Design review of a minibinder against a beta-lactamase-related domain-containing protein

The target is a beta-lactamase-related domain-containing protein, or possibly one domain of it.

Target sequence: MARLTDGDRERLRAAFDRQLAVGLHHGAQLAVYVDGELAANFAGGTSGPDGGETTSETRHLLFSCTKPYAGVGLHQLVERGEADYDDAVVEHWPEFADAGTTKSEITLRHVLSHTAGVPYGEFDDAAEQWGDWDAVVRAMEEIEPVFDPGETPAYHTFNYGWLVGELVRRLSGQHVDEFVAENVFEPLGMERTSIGLGPEEDDDVATLSGFEAFDRCRDPGEGLGVPAAESAEAFNAEAVRRAVIPAANGVGTAADMARFYACIANGGQLDGTRVLDSETVAEATRTHAETDSDGTLSRPARYGLGFWTGGLANDMFGSLSRERMFGHAGLGSVFGWGDPELNVGFAYVTNGIREESWEHAARVAGLSDAVRLALAE

Starting binder sequence: MDRIREFFLDFIEFYMELFKEFFRGDGDDDFPEEFEEFLEEVREAKNPAEIRAILDRFFSFVNDRFYRR

Folding the sequences together gives this model.
């Protein structure tokens, strides 16, 4: 018996279509896996203001929903015995910090939980260098902590990706985009997903648009602090799309992302393929750090290892959020989550960056809560 | 403001439909009344910040009633 009924899908479709009709974004996708099977897969609207039809195959920029993909690559290397979460980064990357410094105490766990103390820096503004991995490595070797490792959570907007990516390279001998493609995307059949675009790959990625806020009562420091239109322009640029930005420039579909979350929600396996051991999933998806006011985002945050975790009444997971939920948002436009109790993988992908994060949270919450209600019985 | 109000009226009505059978178990007569109160608050809201505040309370209300503590 299908746990998501035809009536449930009709209600989800109506909410999804309403968002397009009122103009929250030009195009979107919604996908839901239940009990390891694709139960909903919607697409609608256009792939940009002048784009063609959005289909279930249209690739979208995923922003920070990229972070869990890179994170799983590092988890796999820990499973293989190449590192331990409590290893100092310098153990695997000696050039990262001088011995005896506060920076030399940063661990893999600190990086993955956003407690490393290097949340942002001048390299965030150096988009022309993001495609040069030597520049990335140098920037991370030169960055200085703004707080002691483990002291407080502060979302590491780009630096999470730079640090995880270089750790994957040092531990595996492969660049992070190749490692994750071979060890995560390909095994799961996520055929429309990559971190960045290959140099010769067709750029069929939906054009991003920035959408002004309903209300400009945004507090200073919220989100990235950059207008939605500027973010759209930056990530529509070919150079940025073709770089490897493990924190921010994954491309893919809602169906692929929902499949990824279905795998993690099912203890790290799907359709006879194991991506992570169940013990690794449990460790990665439990809360490792939490705060009432994140040092970067200036709002409550809860972090696993490469994932956000749920359990706040009005967080991005919806009004029915639970602690055991895990997922990630992508800059005012994308959200994915898994729930191991319900055995659900969920992904919501749009080409419309909402200026205010609460507006994006609201449009996702209705869809997320509809799924949870349908399955709660 | 009209566009924002219309969207969030539709938003609360969507939740009413989703939760209709779930909240009306055991003859709880305050269920329709509370949703109507939130709808009225949105109708009377003067700016988007008021709507944001209404939604924060609405989400807490839905969470509390669904999980029953």
């Amino acid at each position: 018996m299908a746990r998501l009924t035809d009536g449930d899908r009709e209600r989800l479709r109506a909410a999804f279509d309403r968002q397009l009709a009122v103009g929250l974004h030009h195009g979107a996708q919604l996908a839901v896996y239940v009990d390891g099977e694709l139960a909903a897969n919607f697409a609608g609207g256009t792939s940009g203001p002048d784009g063609g039809e959005t289909t279930s195959e249209t690739r979208h920029l995923l922003f920070s929903c990229t972070k869990p993909y890179a994170g799983v690559g590092l988890h796999q290397l820990v499973e293989r015995g190449e590192a331990d979460y409590d290893d100092a980064v310098v153990e695997h990357w000696p050039e990262f910090a001088d011995a005896g410094t506060t920076k030399s105490e940063i661990t893999l766990r600190h990086v993955l939980s956003h407690t490393a103390g290097v949340p942002y820096g001048e390299f965030d503004d150096a988009a022309e260098q993001w495609g040069d991995w030597d520049a990335v490595v140098r920037a991370m070797e030169e960055i200085e902590p703004v707080f002691d490792p483990g002291e407080t959570p502060a979302y590491h907007t780009f630096n999470y990706g730079w640090l995880v990516g270089e750790l994957v390279r040092r531990l595996s001998g492969q660049h992070v985009d190749e490692f994750v493609a071979e060890n995560v995307f390909e095994p799961l059949g996520m055929e429309r997903t990559s971190i960045g675009l290959g140099p010769e790959e067709d750029d069929d990625v939906a054009t991003l648009s920035g959408f002004e806020a309903f209300d400009r009562c945004r507090d200073p420091g919220e989100g990235l602090g950059v207008p939605a239109a500027e973010s759209a322009e930056a990530f529509n640029a070919e150079a940025v799309r073709r770089a490897v930005i493990p924190a921010a420039n994954g491309v893919g579909t809602a169906a692929d992302m929902a499949r990824f979350y279905a795998c993690i929600a099912n203890g790290g396996q799907l359709d006879g393929t194991r991506v992570l051991d169940s013990e690794t999933v449990a460790e990665a998806t439990r809360t490792h750090a939490e705060t009432d006011s994140d040092g970067t985002l200036s709002r409550p945050a809860r972090y696993g290892l490469g994932f956000w975790t749920g359990g706040l009444a009005n967080d991005m997971f919806g009004s029915l959020s639970r602690e055991r939920m895990f997922g990630h948002a992508g800059l005012g436009s994308v959200f994915g989550w898994g729930d191991p109790e319900l055995n659900v993988g969920f992904a919501y992908v749009t080409n419309g960056i909402r200026e205010e994060s609460w507006e994006h949270a609201a449009r996702v919450a209705g869809l997320s809560d509809a799924v949870r209600l349908a399955l709660a019985e | 403001m009209d566009r924002i109000r219309e969207f969030f009226l539709d938003f609360i009505e969507f939740y009413m439909e989703l939760f209709k059978e779930f909240f009306r178990g055991d003859g709880d007569d305050d269920f329709p009344e509370e949703f109507e109160e939130f709808l009225e608050e949105v109708r009377e809201a003067k700016n988007p910040a008021e709507i944001r505040a209404i939604l924060d309370r609405f989400f807490s209300f839905v969470n509390d009633r669904f999980y029953r503590r």

Every structure and outcome here is a computed prediction, and none has been checked by experiment.

The first mutant carries F19Q, and modeling suggests that it loses affinity for the target. In the starting design, which serves as the template, binder F19 lies on helix 1 against target L373. The mutant cannot be placed on the target reliably, so its contacts are unknown, but a polar amide is probably a poor substitute for a ring beside that leucine.

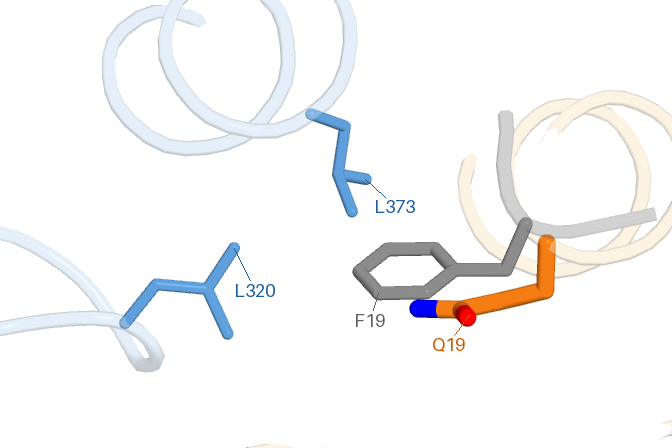
F19Q beside target L320 and L373, with the old side chain in gray, the new one in orange and target residues in blue. Here and below, any dashes link polar atoms that lie close in one sampled model; some don't hold up in repeat predictions, and the text doesn't count them.

If I4L is engineered into the template, the target is predicted to find it about as good a partner as before. Near the start of helix 1, binder I4 touches target F214, while leucine also reaches D215 and W358. Nearby contacts shift both ways, with binder R3 and F7 meeting F214 as F8 and P48 leave it. These changes may simply cancel, and the template stays.

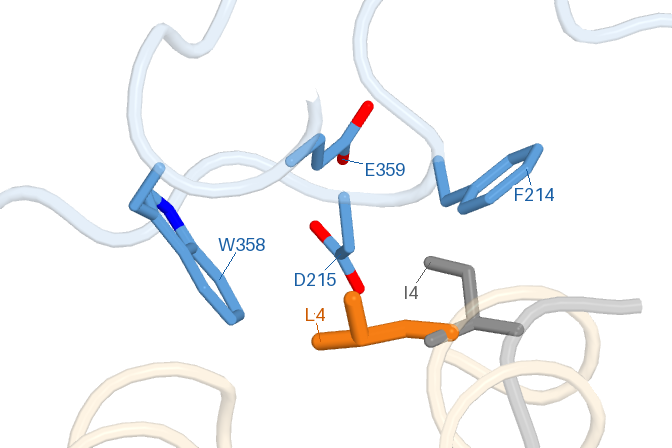
I4L with target F214, D215, W358 and E359.

With N63R, on helix 3, binding would probably be greatly improved. The asparagine hydrogen-bonds to the backbone of target S319. Arginine keeps that bond, adds one to the backbone of S321 and rests against A313. Its length and hydrogen-bond donors seem well suited to this loop's backbone, outweighing a lost salt bridge between binder E6 and target R18. This mutant becomes the template.

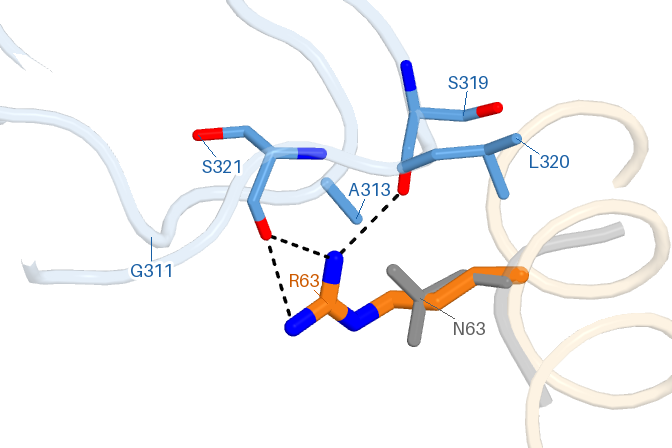
N63R with target G311, A313, S319, L320 and S321.

The expectation for L55W is that it weakens binding. Binder L55, on helix 3, sits against target W358, whereas the tryptophan meets A362 instead. Binder F8 loses its own contact with A362, and P48 leaves target F214. Although a few contacts form elsewhere, the larger ring probably disturbs a fit that leucine already provides. L55 stays.

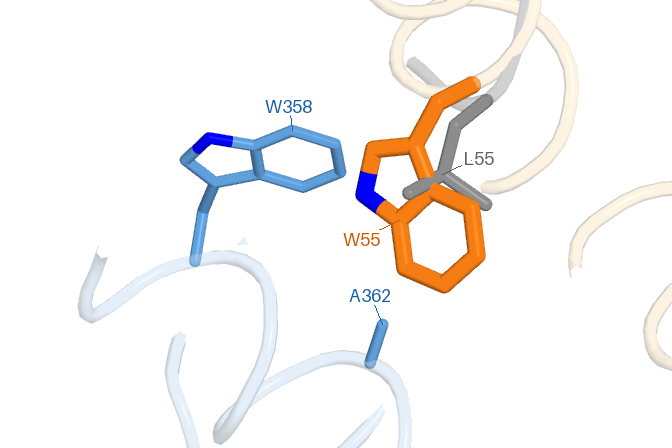
L55W with target W358 and A362.

As for R63W, the mutant is predicted to bind far more loosely than the template. Arginine touches target A313 and bonds to the backbone of S319 and S321, but with tryptophan the model finds no dependable arrangement of the complex. A rigid, bulky ring presumably cannot reproduce those bonds, so size alone is unlikely to be arginine's advantage. R63 stays.

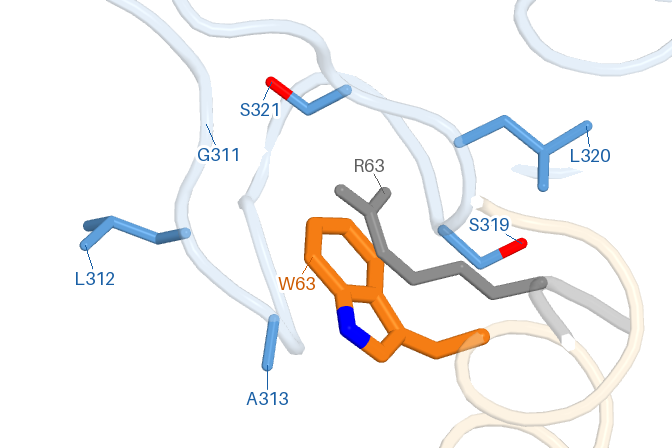
R63W with target G311, L312, A313, S319, L320 and S321.

Upon I4L, now in the template containing R63, the complex is predicted to form about as readily. Leucine touches target F214 just as isoleucine does. Binder P48 loses F214 while Y67 picks up target R322. In both backgrounds, exchanging these similar hydrophobic side chains makes little difference, and the template keeps I4.

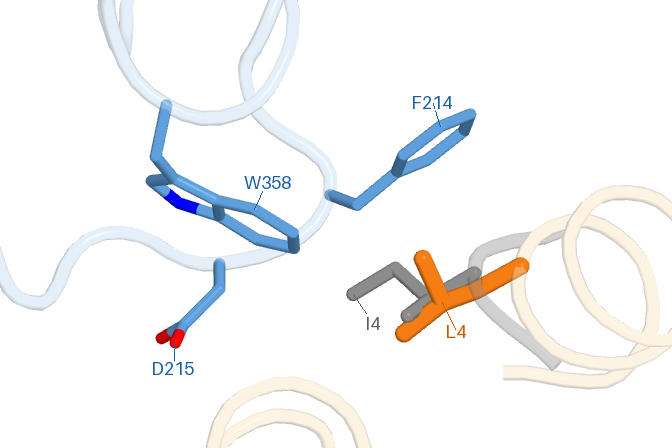
I4L in the R63 template, with target F214, D215 and W358.

Modeling suggests that the binder loses affinity upon F14D. Binder F14, midway along helix 1, covers target A15, G366 and A370, small helical residues that leave room for a ring. Aspartate gives up this patch and forms a salt bridge with target R18. The ion pair apparently does not repay the lost nonpolar burial, and F14 stays.

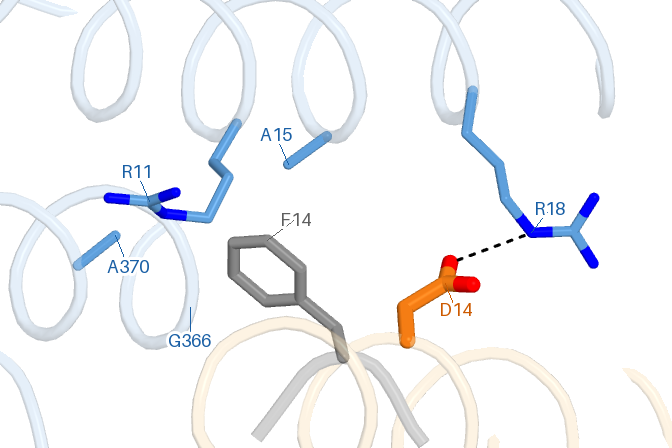
F14D with target R11, A15, R18, G366 and A370.

Given R63H/Y67F, both on helix 3, the target is expected to find the binder a much looser partner. Histidine keeps the contact with target A313 and the bond to the S319 backbone but misses S321. Phenylalanine still touches L320 and adds R322, yet without a hydroxyl it loses the bond to the L320 backbone. Each substitution removes a link to the same loop, which may explain the drop, though their shares cannot be separated. Neither is kept.

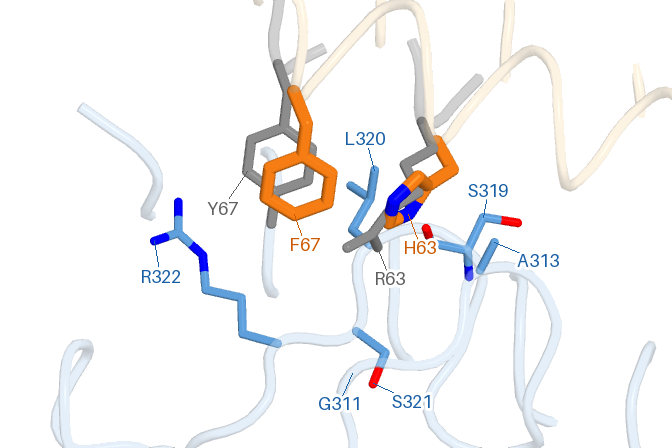
R63H/Y67F with target G311, A313, S319, L320, S321 and R322.

If L18R/E21D were made on helix 1, binding would probably be severely compromised. Binder L18 lies against target A370 and L373. Arginine leaves both and forms a salt bridge with target D8, but also brings its positive charge close to target R11. At binder position 21, glutamate's contact with R11 becomes a salt bridge from aspartate. Lost hydrophobic contact and charge repulsion are plausible causes, although neither substitution is tested alone. The template is unchanged.

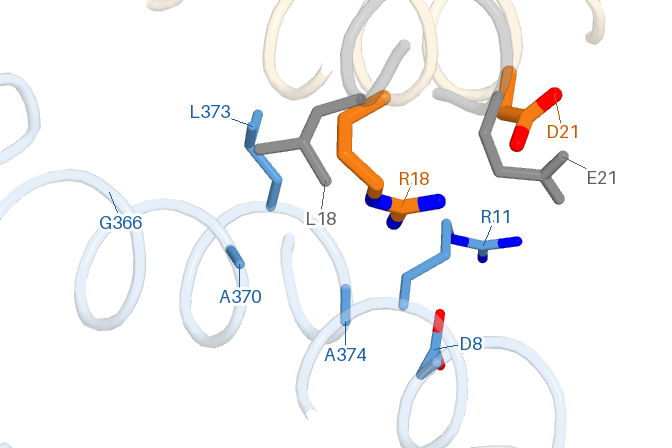
L18R/E21D with target D8, R11, G366, A370, L373 and A374.

The prediction for E6M/A49W is weaker binding. Binder E6, on helix 1, has no stable partner in the template, and methionine reaches target V22. Binder A49, on helix 3, only grazes target D215, and tryptophan lies against D219. The added contacts do not explain the loss, and it cannot be assigned to either substitution. Both are dropped.

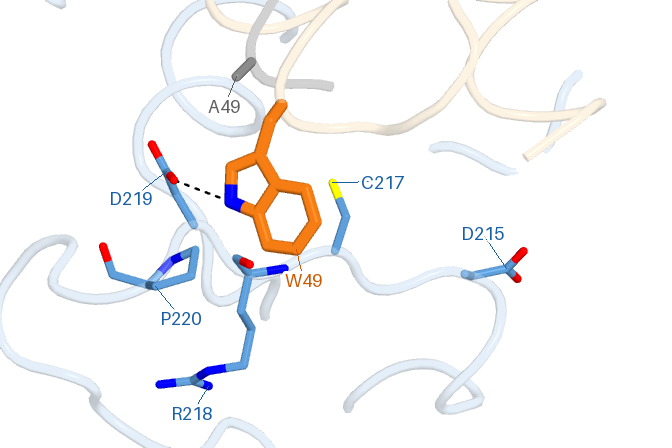
A49W with target D215, C217, R218, D219 and P220.

As for I4T, the mutant is predicted to bind more tightly. Threonine trades isoleucine's contact with target F214 for hydrogen bonds to D215, through both its side chain and its backbone. Binder R3 now touches F214 and bonds to the backbone of target V22, although F8 loses W358 and P48 loses F214. Since leucine here is neutral, the gain likely comes from offering the aspartate a small polar partner. This mutant becomes the template.

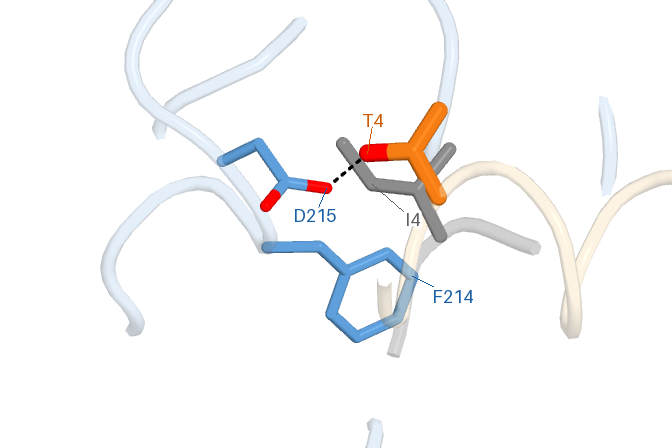
I4T with target F214 and D215.

Upon D2M/R52Y, the complex is predicted to form more readily. Binder position 2 only brushes target D215 with either residue. On helix 3, R52 forms a salt bridge with target D219 and touches W358, while tyrosine gives up the bridge and lies against both E356 and W358. Binder R3 also gains a backbone bond to D215, and F8 regains W358. The contacts change more at position 52, but the gain belongs to the pair, and both enter the template.

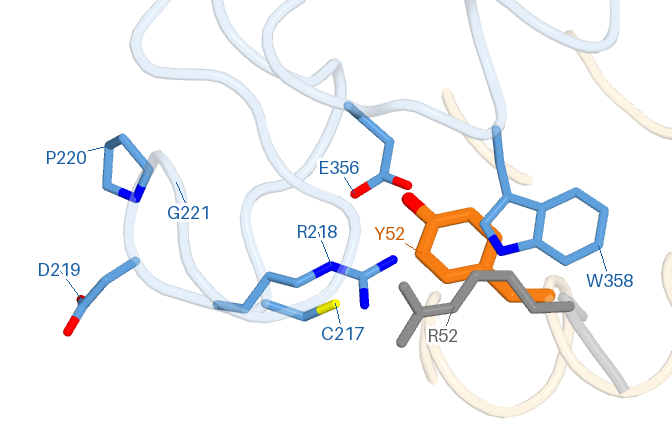
R52Y with target C217, R218, D219, P220, G221, E356 and W358.

Modeling suggests that Y52M costs the binder a great deal of affinity. Methionine still touches target W358 but exchanges E356 for C217. The backbone bond from binder R3 to target D215 disappears, as does the contact of F8 with A362. A flexible nonpolar chain seems unable to replace tyrosine's broad ring here. This supports keeping Y52, without showing how much of the preceding gain it supplies.

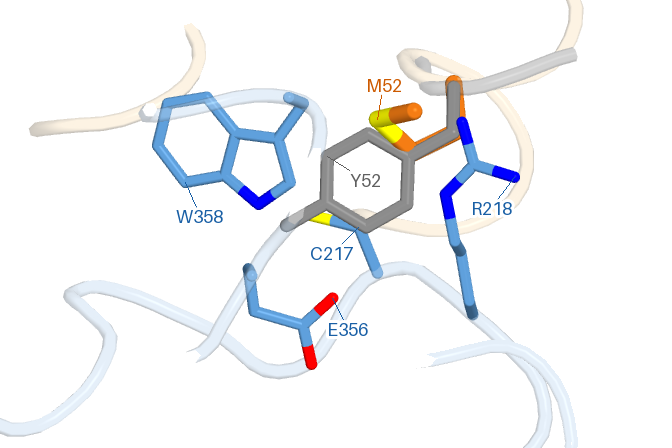
Y52M with target C217, R218, E356 and W358.

With A49G engineered in, the target is expected to find the binder an essentially unchanged partner. Alanine and glycine alike make only glancing contact with target C217, so the methyl group appears to contribute little at this edge of the interface. The template keeps A49.

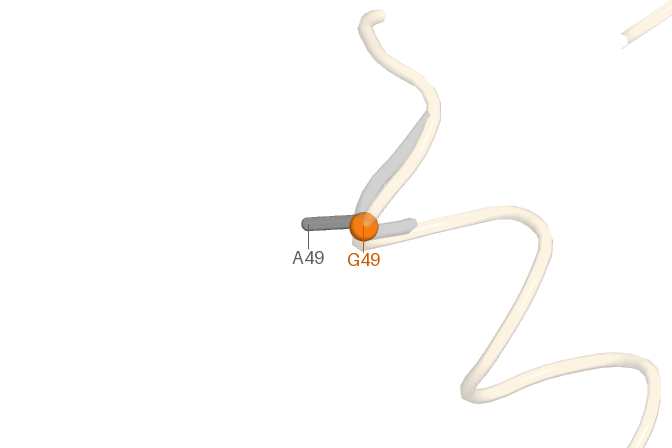
A49G, with no target residue near enough to be drawn.

If P32R/F59Y were made, binding would probably be improved. Binder position 32, on helix 2, makes no lasting target contact with either residue. On helix 3, F59 touches target S319, W358 and A365. Tyrosine keeps these, adds N314, D315 and G318, and hydrogen-bonds to the backbone of D315, G318 and S319. Nearby, binder D56 moves its hydrogen bond from target N314 to W358, and R63 loses A313. The new hydroxyl plausibly anchors the ring to the loop, though an indirect effect of P32R cannot be excluded. Both are carried forward.

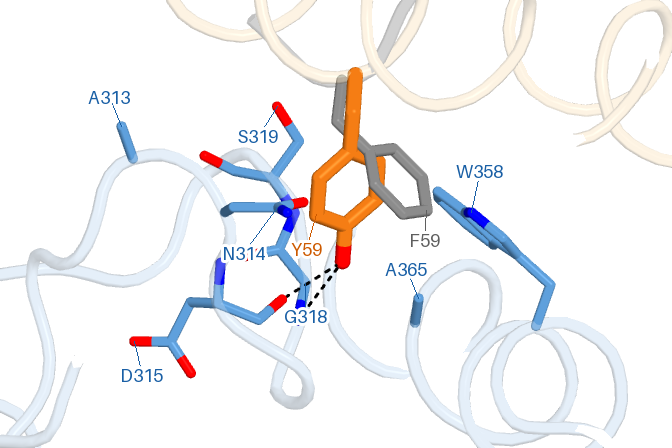
F59Y with target A313, N314, D315, G318, S319, W358 and A365.

This last mutant, D2M/I4T/P32R/R52Y/F59Y/N63R relative to the start, is the best design overall. It is predicted to bind far better than the starting binder, and its interface is modeled with confidence.

Final binder sequence: MMRTREFFLDFIEFYMELFKEFFRGDGDDDFREEFEEFLEEVREAKNPAEIYAILDRFYSFVRDRFYRR

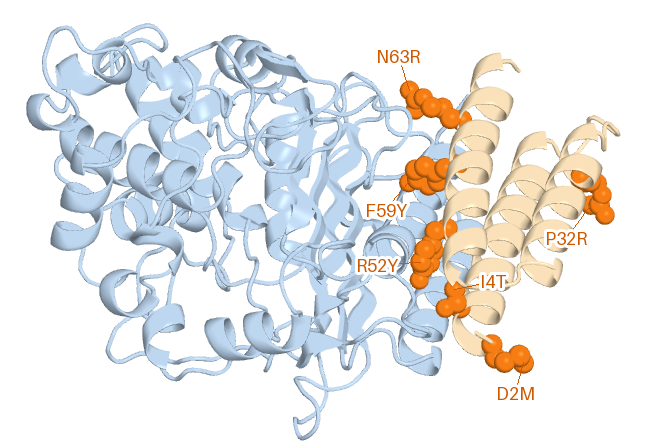
The whole final complex, with the target in pale blue, the binder in pale orange and side chains that differ from the start as orange spheres.

The predictions favor a binder that covers the target's helical surface with hydrophobic side chains. Binder F14 fits over target A15, G366 and A370, while L18 and F19 meet L373 and L55 meets W358. Position 52 does best with tyrosine, against target E356 and W358. Binder F7, F8, F11, Y15, F22 and F66 extend this surface, with Y15 also bonding to target A365 and D369, but none of these is tested by substitution.

At the target's loops, the predictions favor hydrogen-bonding side chains. Arginine at binder position 63, reaching the backbone of target S319 and S321, gives the largest single gain, and threonine at position 4 suits target D215. Tyrosines at 59 and 67 also bond to the backbone around target S319 and L320, though their support comes only from double mutants.

The changes to avoid are polar or charged residues at binder positions 14, 19 and probably 18, tryptophan at 55 or 63, and methionine at 52. On this target, a new salt bridge is not predicted to make up for lost hydrophobic packing.